User: The target is a class C sortase from Bacillaceae.

Target sequence: MLKERSLTADTQGNTTDIDTFATLEIPKLGLHIPILLGASDYALSQGIGQVEGSSLPVGGPNTHTVLAGHRGMGTKEMFRNLDELQPGDVFYIHTLDERLVYKVEGSAVILPHETDSLRVKEGRDLATLLTCHPYRSNTHRLVVYGVRR

Starting binder: MKQVNLSEEQKKELVNFLAKFSDLEKFGMSLEEIAKNITAVLVKKGEDGYYTVQLVLKVKMKDGEMRYRNLRFRLKELPEFLIEQ

This is the structural model for those sequences.
Amino acid sequence: MLKERSLTADTQGNTTDIDTFATLEIPKLGLHIPILLGASDYALSQGIGQVEGSSLPVGGPNTHTVLAGHRGMGTKEMFRNLDELQPGDVFYIHTLDERLVYKVEGSAVILPHETDSLRVKEGRDLATLLTCHPYRSNTHRLVVYGVRR
Amino acid sequence: MKQVNLSEEQKKELVNFLAKFSDLEKFGMSLEEIAKNITAVLVKKGEDGYYTVQLVLKVKMKDGEMRYRNLRFRLKELPEFLIEQ
């Protein structure tokens, strides 16, 4: 009890950052966008949404974060050119204190309920970028698979 | 940052500990409500010996919509159950 209350430690740096969890950077596409948790309408209006049920975008073995973004409805076109990413391209997740580097391994077009490739894979550190497909449609999803570098 | 798994009692202990350093009630919730809304706890020990602790909360906003909130703390020491994870 007293040990827990005898803190004379520096209290600097206590902060709150309510909406933004991290930042996504994709150099090839010129993108630098906030990541919010959850892919709600609000989150996608502000930036990129981490899909609920996927891992938090903090990396580490046995994680697979799925990051969703709008493709081309009006002014919300953050992932419009996601199909330009090729194997070997890189993207970054900037957390509070780390820069996580992911290398594109490939891509696929899936139906919205086809989620097997989005699951955590034992031992792997994965990040997938997700958007609607084709452009101006919501019948399919374009996914770009990233592996921790 | 490493995600740590805490029991509901450990979440309460952590929130009470953090309340010593920050006015958590500014979010319009009691400490018990904050602890109940924790969906993830992240911890990192920096090379300078300080810890970063982040609470991920899922809360109902004034507009009725559920949203995530992040509380971040930088502390010299933590409860033992976080250090031994």

All structures and binding outcomes here are computed predictions, not measurements.

The first trial makes two replacements in the binder, F17→Y in the first helix and E77→D in a loop. What happens?

Advisor: Predicted binding is essentially unchanged, so the starting design stays. Neither F17 nor Y17 has a steady hold on the target. E77 rests against target L7, a contact the shorter aspartate gives up. The pose also shifts, separating binder F21 from target L7 and breaking the backbone hydrogen bond between binder R72 and target T15. These contacts appear dispensable.

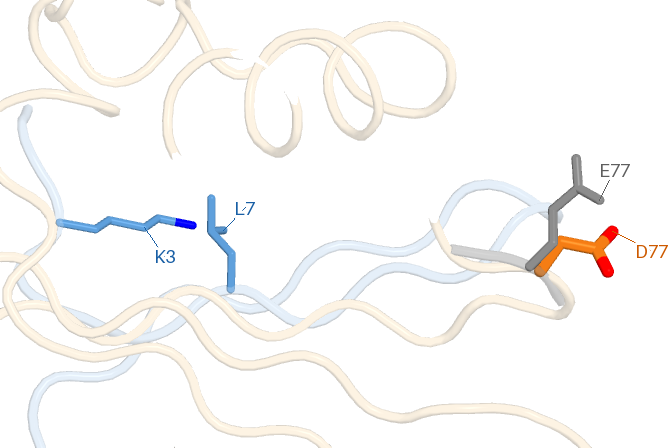
E77→D near target K3 and L7, with the old side chain in gray, the new one in orange and target residues in blue. The close-ups each come from a single predicted structure, whose polar contacts are dashed; the text follows the consensus of the predictions, so the two can differ.

User: What about R69→V with N70→G, in the third strand?

Advisor: This design ranks far lower and is dropped. Binder R69 only grazes target I18, while N70 lies lightly along target T16 to F21 and near L37. After the change, no reliable pose emerges. Glycine removes a polar side chain and loosens the backbone, which could unsettle the strand, but this pair cannot show which replacement is responsible.

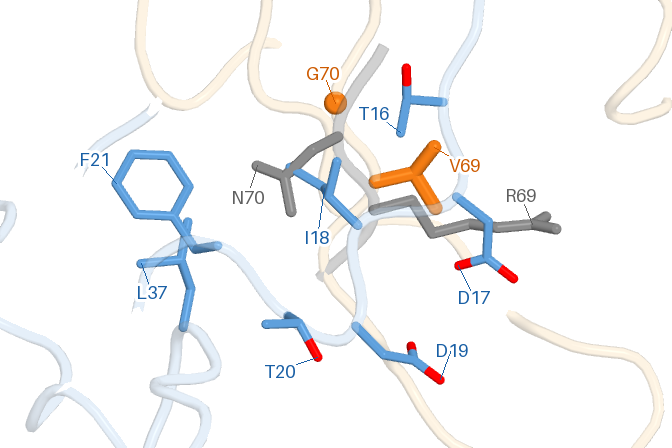
R69→V and N70→G beside target T16 to F21 and L37.

User: Next come Q3→K, near the binder's N-terminus, and K58→S, in the second strand.

Advisor: Predicted binding is reduced, and the starting design remains the best so far. Q3 hardly reaches target L56, whereas K58 forms a salt bridge with target E52. Serine is short and uncharged, so it cannot make that bridge. This is a plausible cause, though the new pose is too uncertain to read and two positions change together.

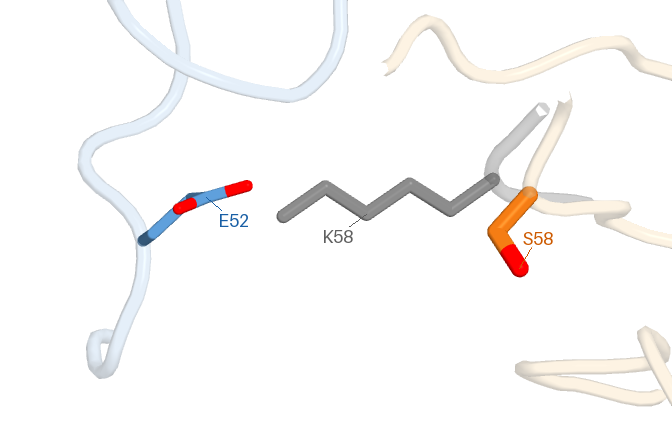
K58→S beside target E52.

User: How does F21→Y fare, in the binder's first helix?

Advisor: It ranks higher and becomes the best design so far. Binder F21 leans on target L7, yet the tyrosine, which adds a hydroxyl, has no steady contact here. Instead the pose shifts: the backbone of binder M1 hydrogen-bonds to target E98, binder L42 meets target V58, and binder T52 meets target L96. The backbone bond between binder R72 and target T15 disappears. Any benefit seems to come indirectly, through the new fit.

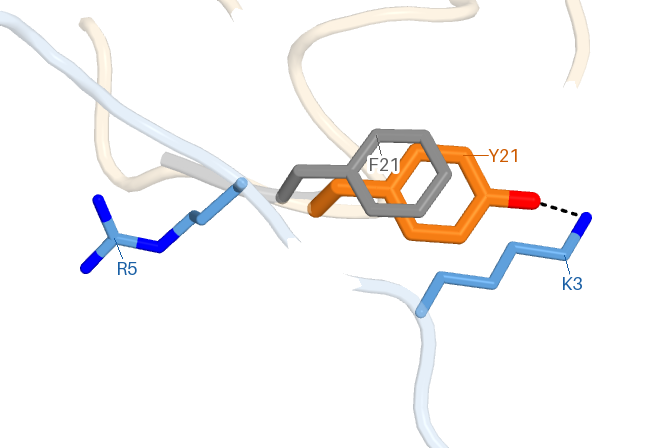
F21→Y near target K3 and R5, with the old binder laid onto the new pose.

User: And Y50→T in the second strand, together with R72→K in the third?

Advisor: Predicted binding improves, so both join Y21 in the best design so far. Position 50 makes no steady contact before or after. Binder R72 touches target T8 and L96 and hydrogen-bonds to the backbone of target D17, T20 and F21. The lysine keeps only the T20 bond and the L96 contact. However, binder Q54 now bonds to the backbone of target F21, and binder T52 reaches target D97. The smaller lysine may leave its neighbors room to settle, but neither replacement can take the credit alone.

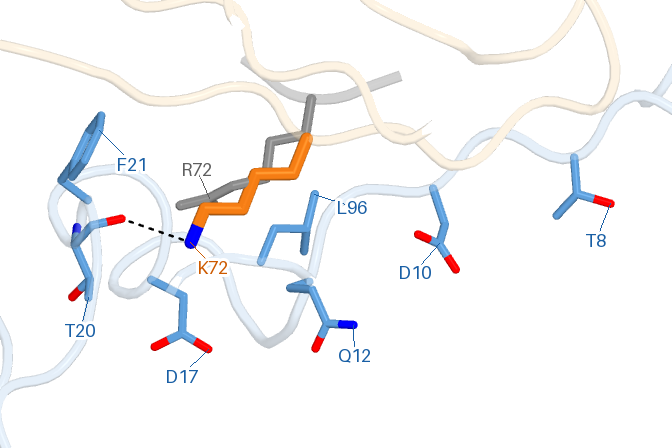
R72→K among target T8, D17, T20, F21 and L96.

User: What does F73→L do, one step along the third strand?

Advisor: The ranking holds about level, and the replacement is not kept. Binder F73 only brushes target L96, and leucine is similarly peripheral, brushing target A9, D10 and L96. A salt bridge appears between binder K44 and target D97 without a clear payoff. The aromatic ring seems unnecessary here.

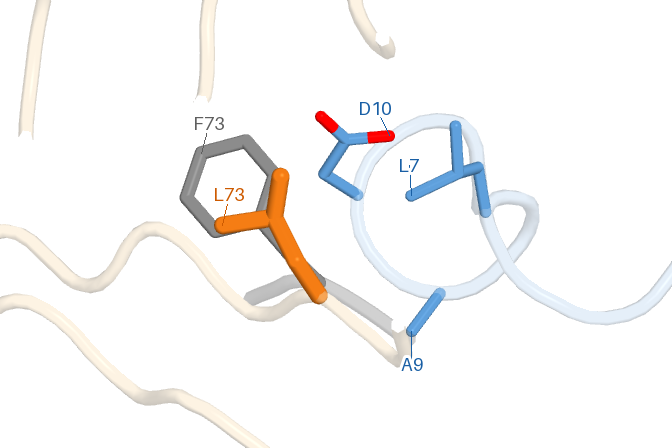
F73→L near target L7, A9 and D10.

User: Suppose the binder takes Y21→F and N70→P.

Advisor: Predicted binding is sharply reduced, so both are discarded. In the best design so far, binder N70 pairs backbone to backbone with target I18, hydrogen-bonds to the main chain of target I18 and T20, and nestles against target T20 and F21. Proline has neither a backbone NH nor a side-chain amide. It touches target D19 and F21 but makes none of those bonds, which probably matters.

Binder Y21, which in that design touches target L2 and L7, also loses these contacts as phenylalanine. The pose shifts, and new salt bridges to target D19 and D97 fail to compensate.

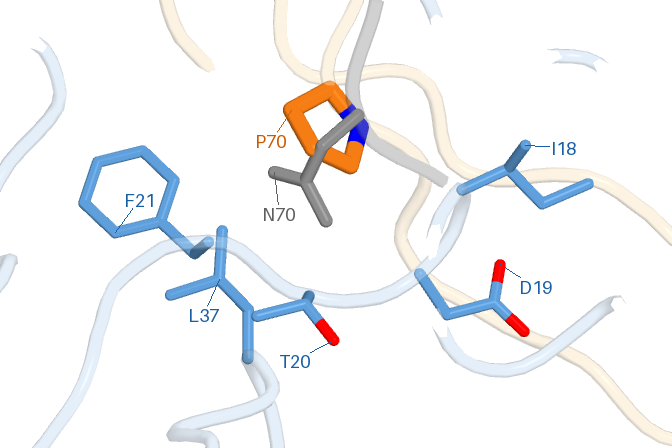
N70→P beside target I18, D19, T20, F21 and L37.

User: What comes of K58→N with K72→Y, in the second and third strands?

Advisor: The pair ranks much lower and is not carried forward. Neutral N58 loses the salt bridge to target E52. Binder Y72 still touches target L96 and bonds to the backbone of target T20, now adding F21, but binder Q54 loses its own bond there and binder T52 leaves target D97. Both trials that remove K58 fare poorly, suggesting that its charge matters, although the bulky tyrosine could contribute too.

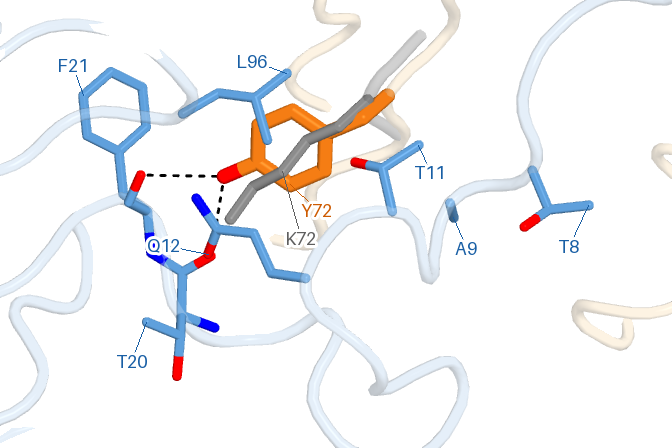
K72→Y near target T20, F21 and L96.

User: How about L75→V, also in the third strand?

Advisor: It makes no real difference to predicted binding, and L75 stays. The leucine skims target L7, while valine sits more firmly against it. Either hydrophobic side chain appears acceptable, and the closer contact earns no evident gain.

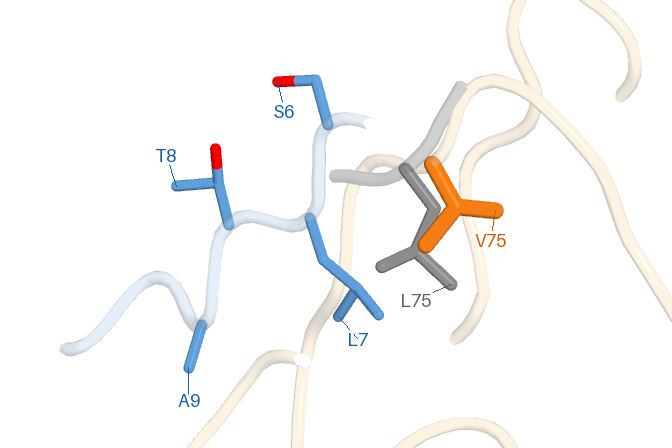
L75→V beside target S6, L7, T8 and A9.

User: The next trial combines S22→Y, in a loop, with N70→L.

Advisor: That ranks far below the best design so far and is set aside. Binder S22 just reaches target A9, and the tyrosine finds no steady partner. Leucine is close to asparagine in size, but its side chain cannot hydrogen-bond. It retains contact with target F21 while the bonds to target I18 and T20 vanish. The pose moves, and binder F27 loses target I18. The missing amide is a likely cause, though Y22 may share the responsibility.

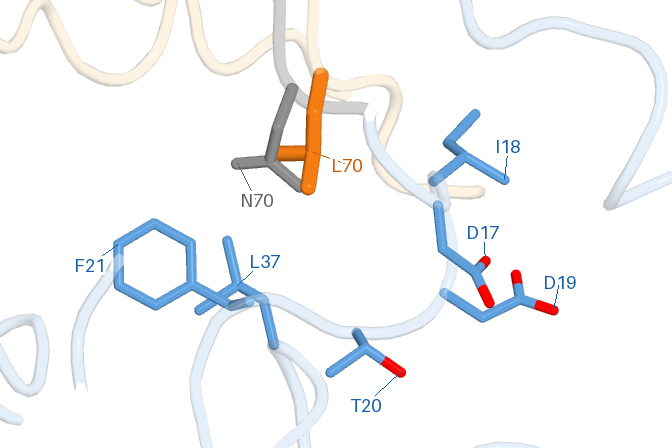
N70→L beside target I18, T20, F21 and L37.

User: What happens with Q3→E and Y21→F?

Advisor: Predicted binding stays about the same, so neither is adopted. Binder position 3 grazes target L56 whether neutral or acidic. At binder position 21, phenylalanine keeps the contact with target L7 and trades target L2 for R5. Both replacements seem tolerated.

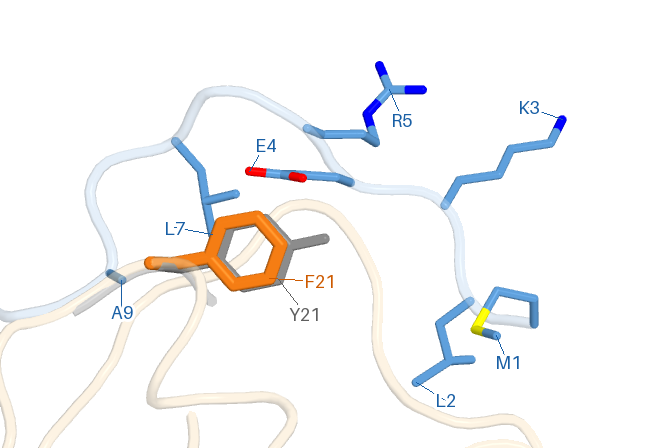
Y21→F near target L2, R5 and L7.

User: And Y21→F by itself?

Advisor: Again the rank is essentially unchanged, and Y21 remains. The phenylalanine lies against target L7 without the contact to target L2. Although tyrosine ranks higher in the earlier design, its hydroxyl appears unnecessary in this one, and the contacts do not explain the difference. This also points to proline as the main problem in the Y21→F and N70→P pair.

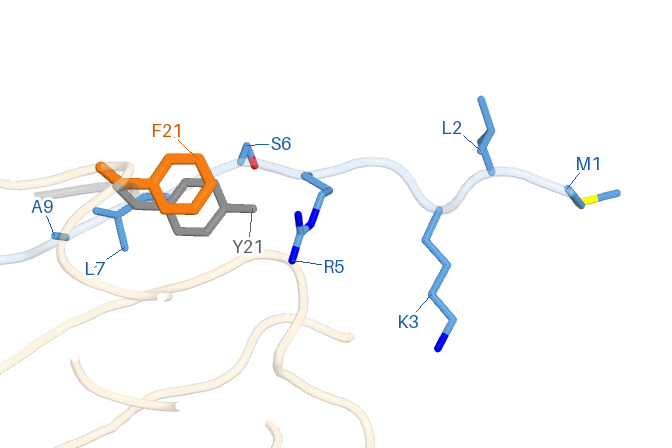
Y21→F alone, near target L2 and L7.

User: What about F27→M in a loop, with R74→N in the third strand?

Advisor: This version ranks lower and is left behind. The ring of binder F27 lies against target T11 and I18, whereas flexible methionine makes no steady contact. Binder R74 is only loosely near target T8 and L96, and asparagine only loosely near target L2. The pose shifts, and binder T52 parts from target D97. Losing the ring's packing may be the cost, but the effects cannot be separated.

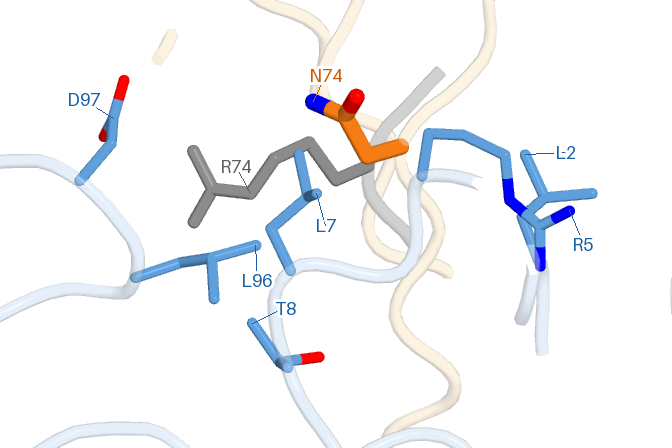
R74→N near target L2, T8, L96 and D97.

User: How does the binder respond to N70→Y alone?

Advisor: Predicted binding is greatly reduced, so N70 stays. The large ring touches target S6, F21 and L37, and in a shifted pose the residue's backbone bonds to target S6 and L7 instead of I18. Binder F27, T52 and Q54 lose their links to target I18, D97 and F21, respectively. Tyrosine apparently cannot reproduce the compact asparagine's fit against the target backbone.

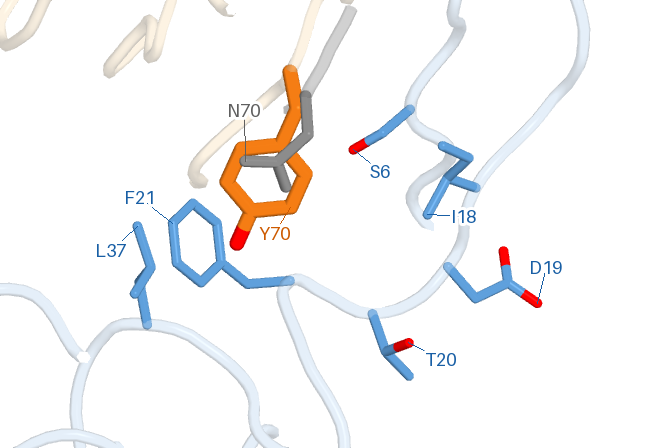
N70→Y near target S6, I18, T20, F21 and L37.

User: And N70→M?

Advisor: It too ranks far lower and is not kept. Methionine lies against target D19, T20 and F21, but the hydrogen bonds are gone, and binder F27, T52 and Q54 lose the same links. Filling the space is seemingly not enough. Glycine, proline, leucine, tyrosine and methionine all lack asparagine's amide, and every design carrying one of them here falls steeply.

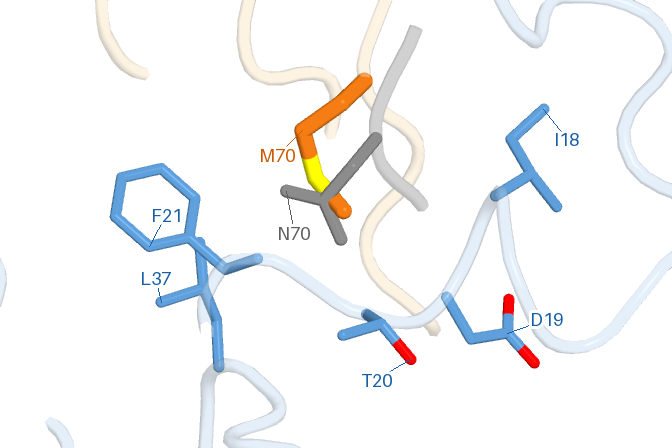
N70→M beside target I18, D19, T20 and F21.

User: What do K44→R in the first strand and T52→A in the second do?

Advisor: Predicted binding is improved, and both are kept. Binder K44 merely rests against target E98, while arginine contacts both D97 and E98 and forms salt bridges with them. Its broad, positively charged guanidinium group suits neighboring acidic side chains. Binder A52 gives up threonine's hydrogen bond to target D97 but stays against L96 and D97. The smaller residue may make room for the arginine, though neither replacement is tested alone.

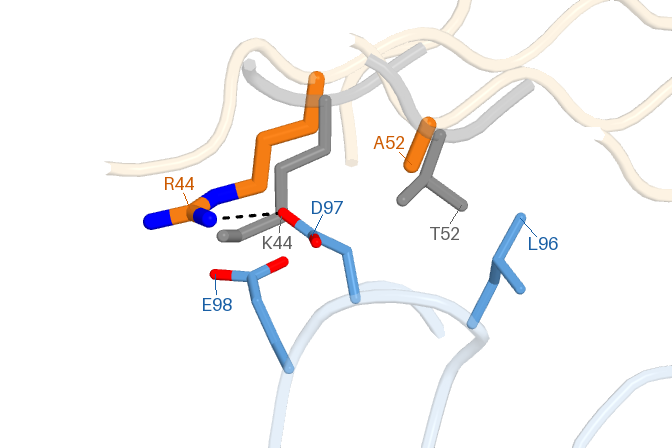
K44→R and T52→A beside target L96, D97 and E98.

User: Which design is best overall, and what does this target want from a binder?

Advisor: This last design is the best. It carries F21→Y, K44→R, Y50→T, T52→A and R72→K, ranks far higher than the start, and has a confidently predicted interface.

Final binder: MKQVNLSEEQKKELVNFLAKYSDLEKFGMSLEEIAKNITAVLVRKGEDGTYAVQLVLKVKMKDGEMRYRNLKFRLKELPEFLIEQ

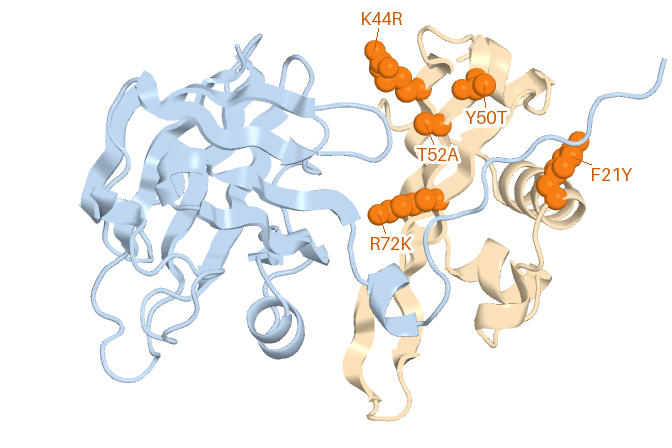
The final complex, with the target in pale blue, the binder in pale orange and side chains that differ from the start as orange spheres.

The predictions most clearly favor asparagine at binder position 70, hydrogen-bonding to the backbone of target I18 to T20. Binder Q54 and K72 extend this polar network along the backbone of target T20 and F21.

They also favor positive charges facing the target's acidic residues: binder R44 at D97 and E98, and K58 at E52, with the support for both coming from paired replacements. The final model adds salt bridges from binder K26, R69 and R74 to target D10, D19 and D97, respectively.

For packing, the favored design places an aromatic ring at binder position 27 against target I18, a small residue at 52 against target L96, and hydrophobic L42 and V56 against target F21. Either aromatic residue serves at binder position 21 in the later design, and conservative replacements at 17, 73, 75 and 77 change little.

The predictions argue above all against replacing binder N70 with a hydrophobic or bulky residue and, less conclusively, against removing the charge at 58, putting tyrosine at 72 or giving up the ring at 27.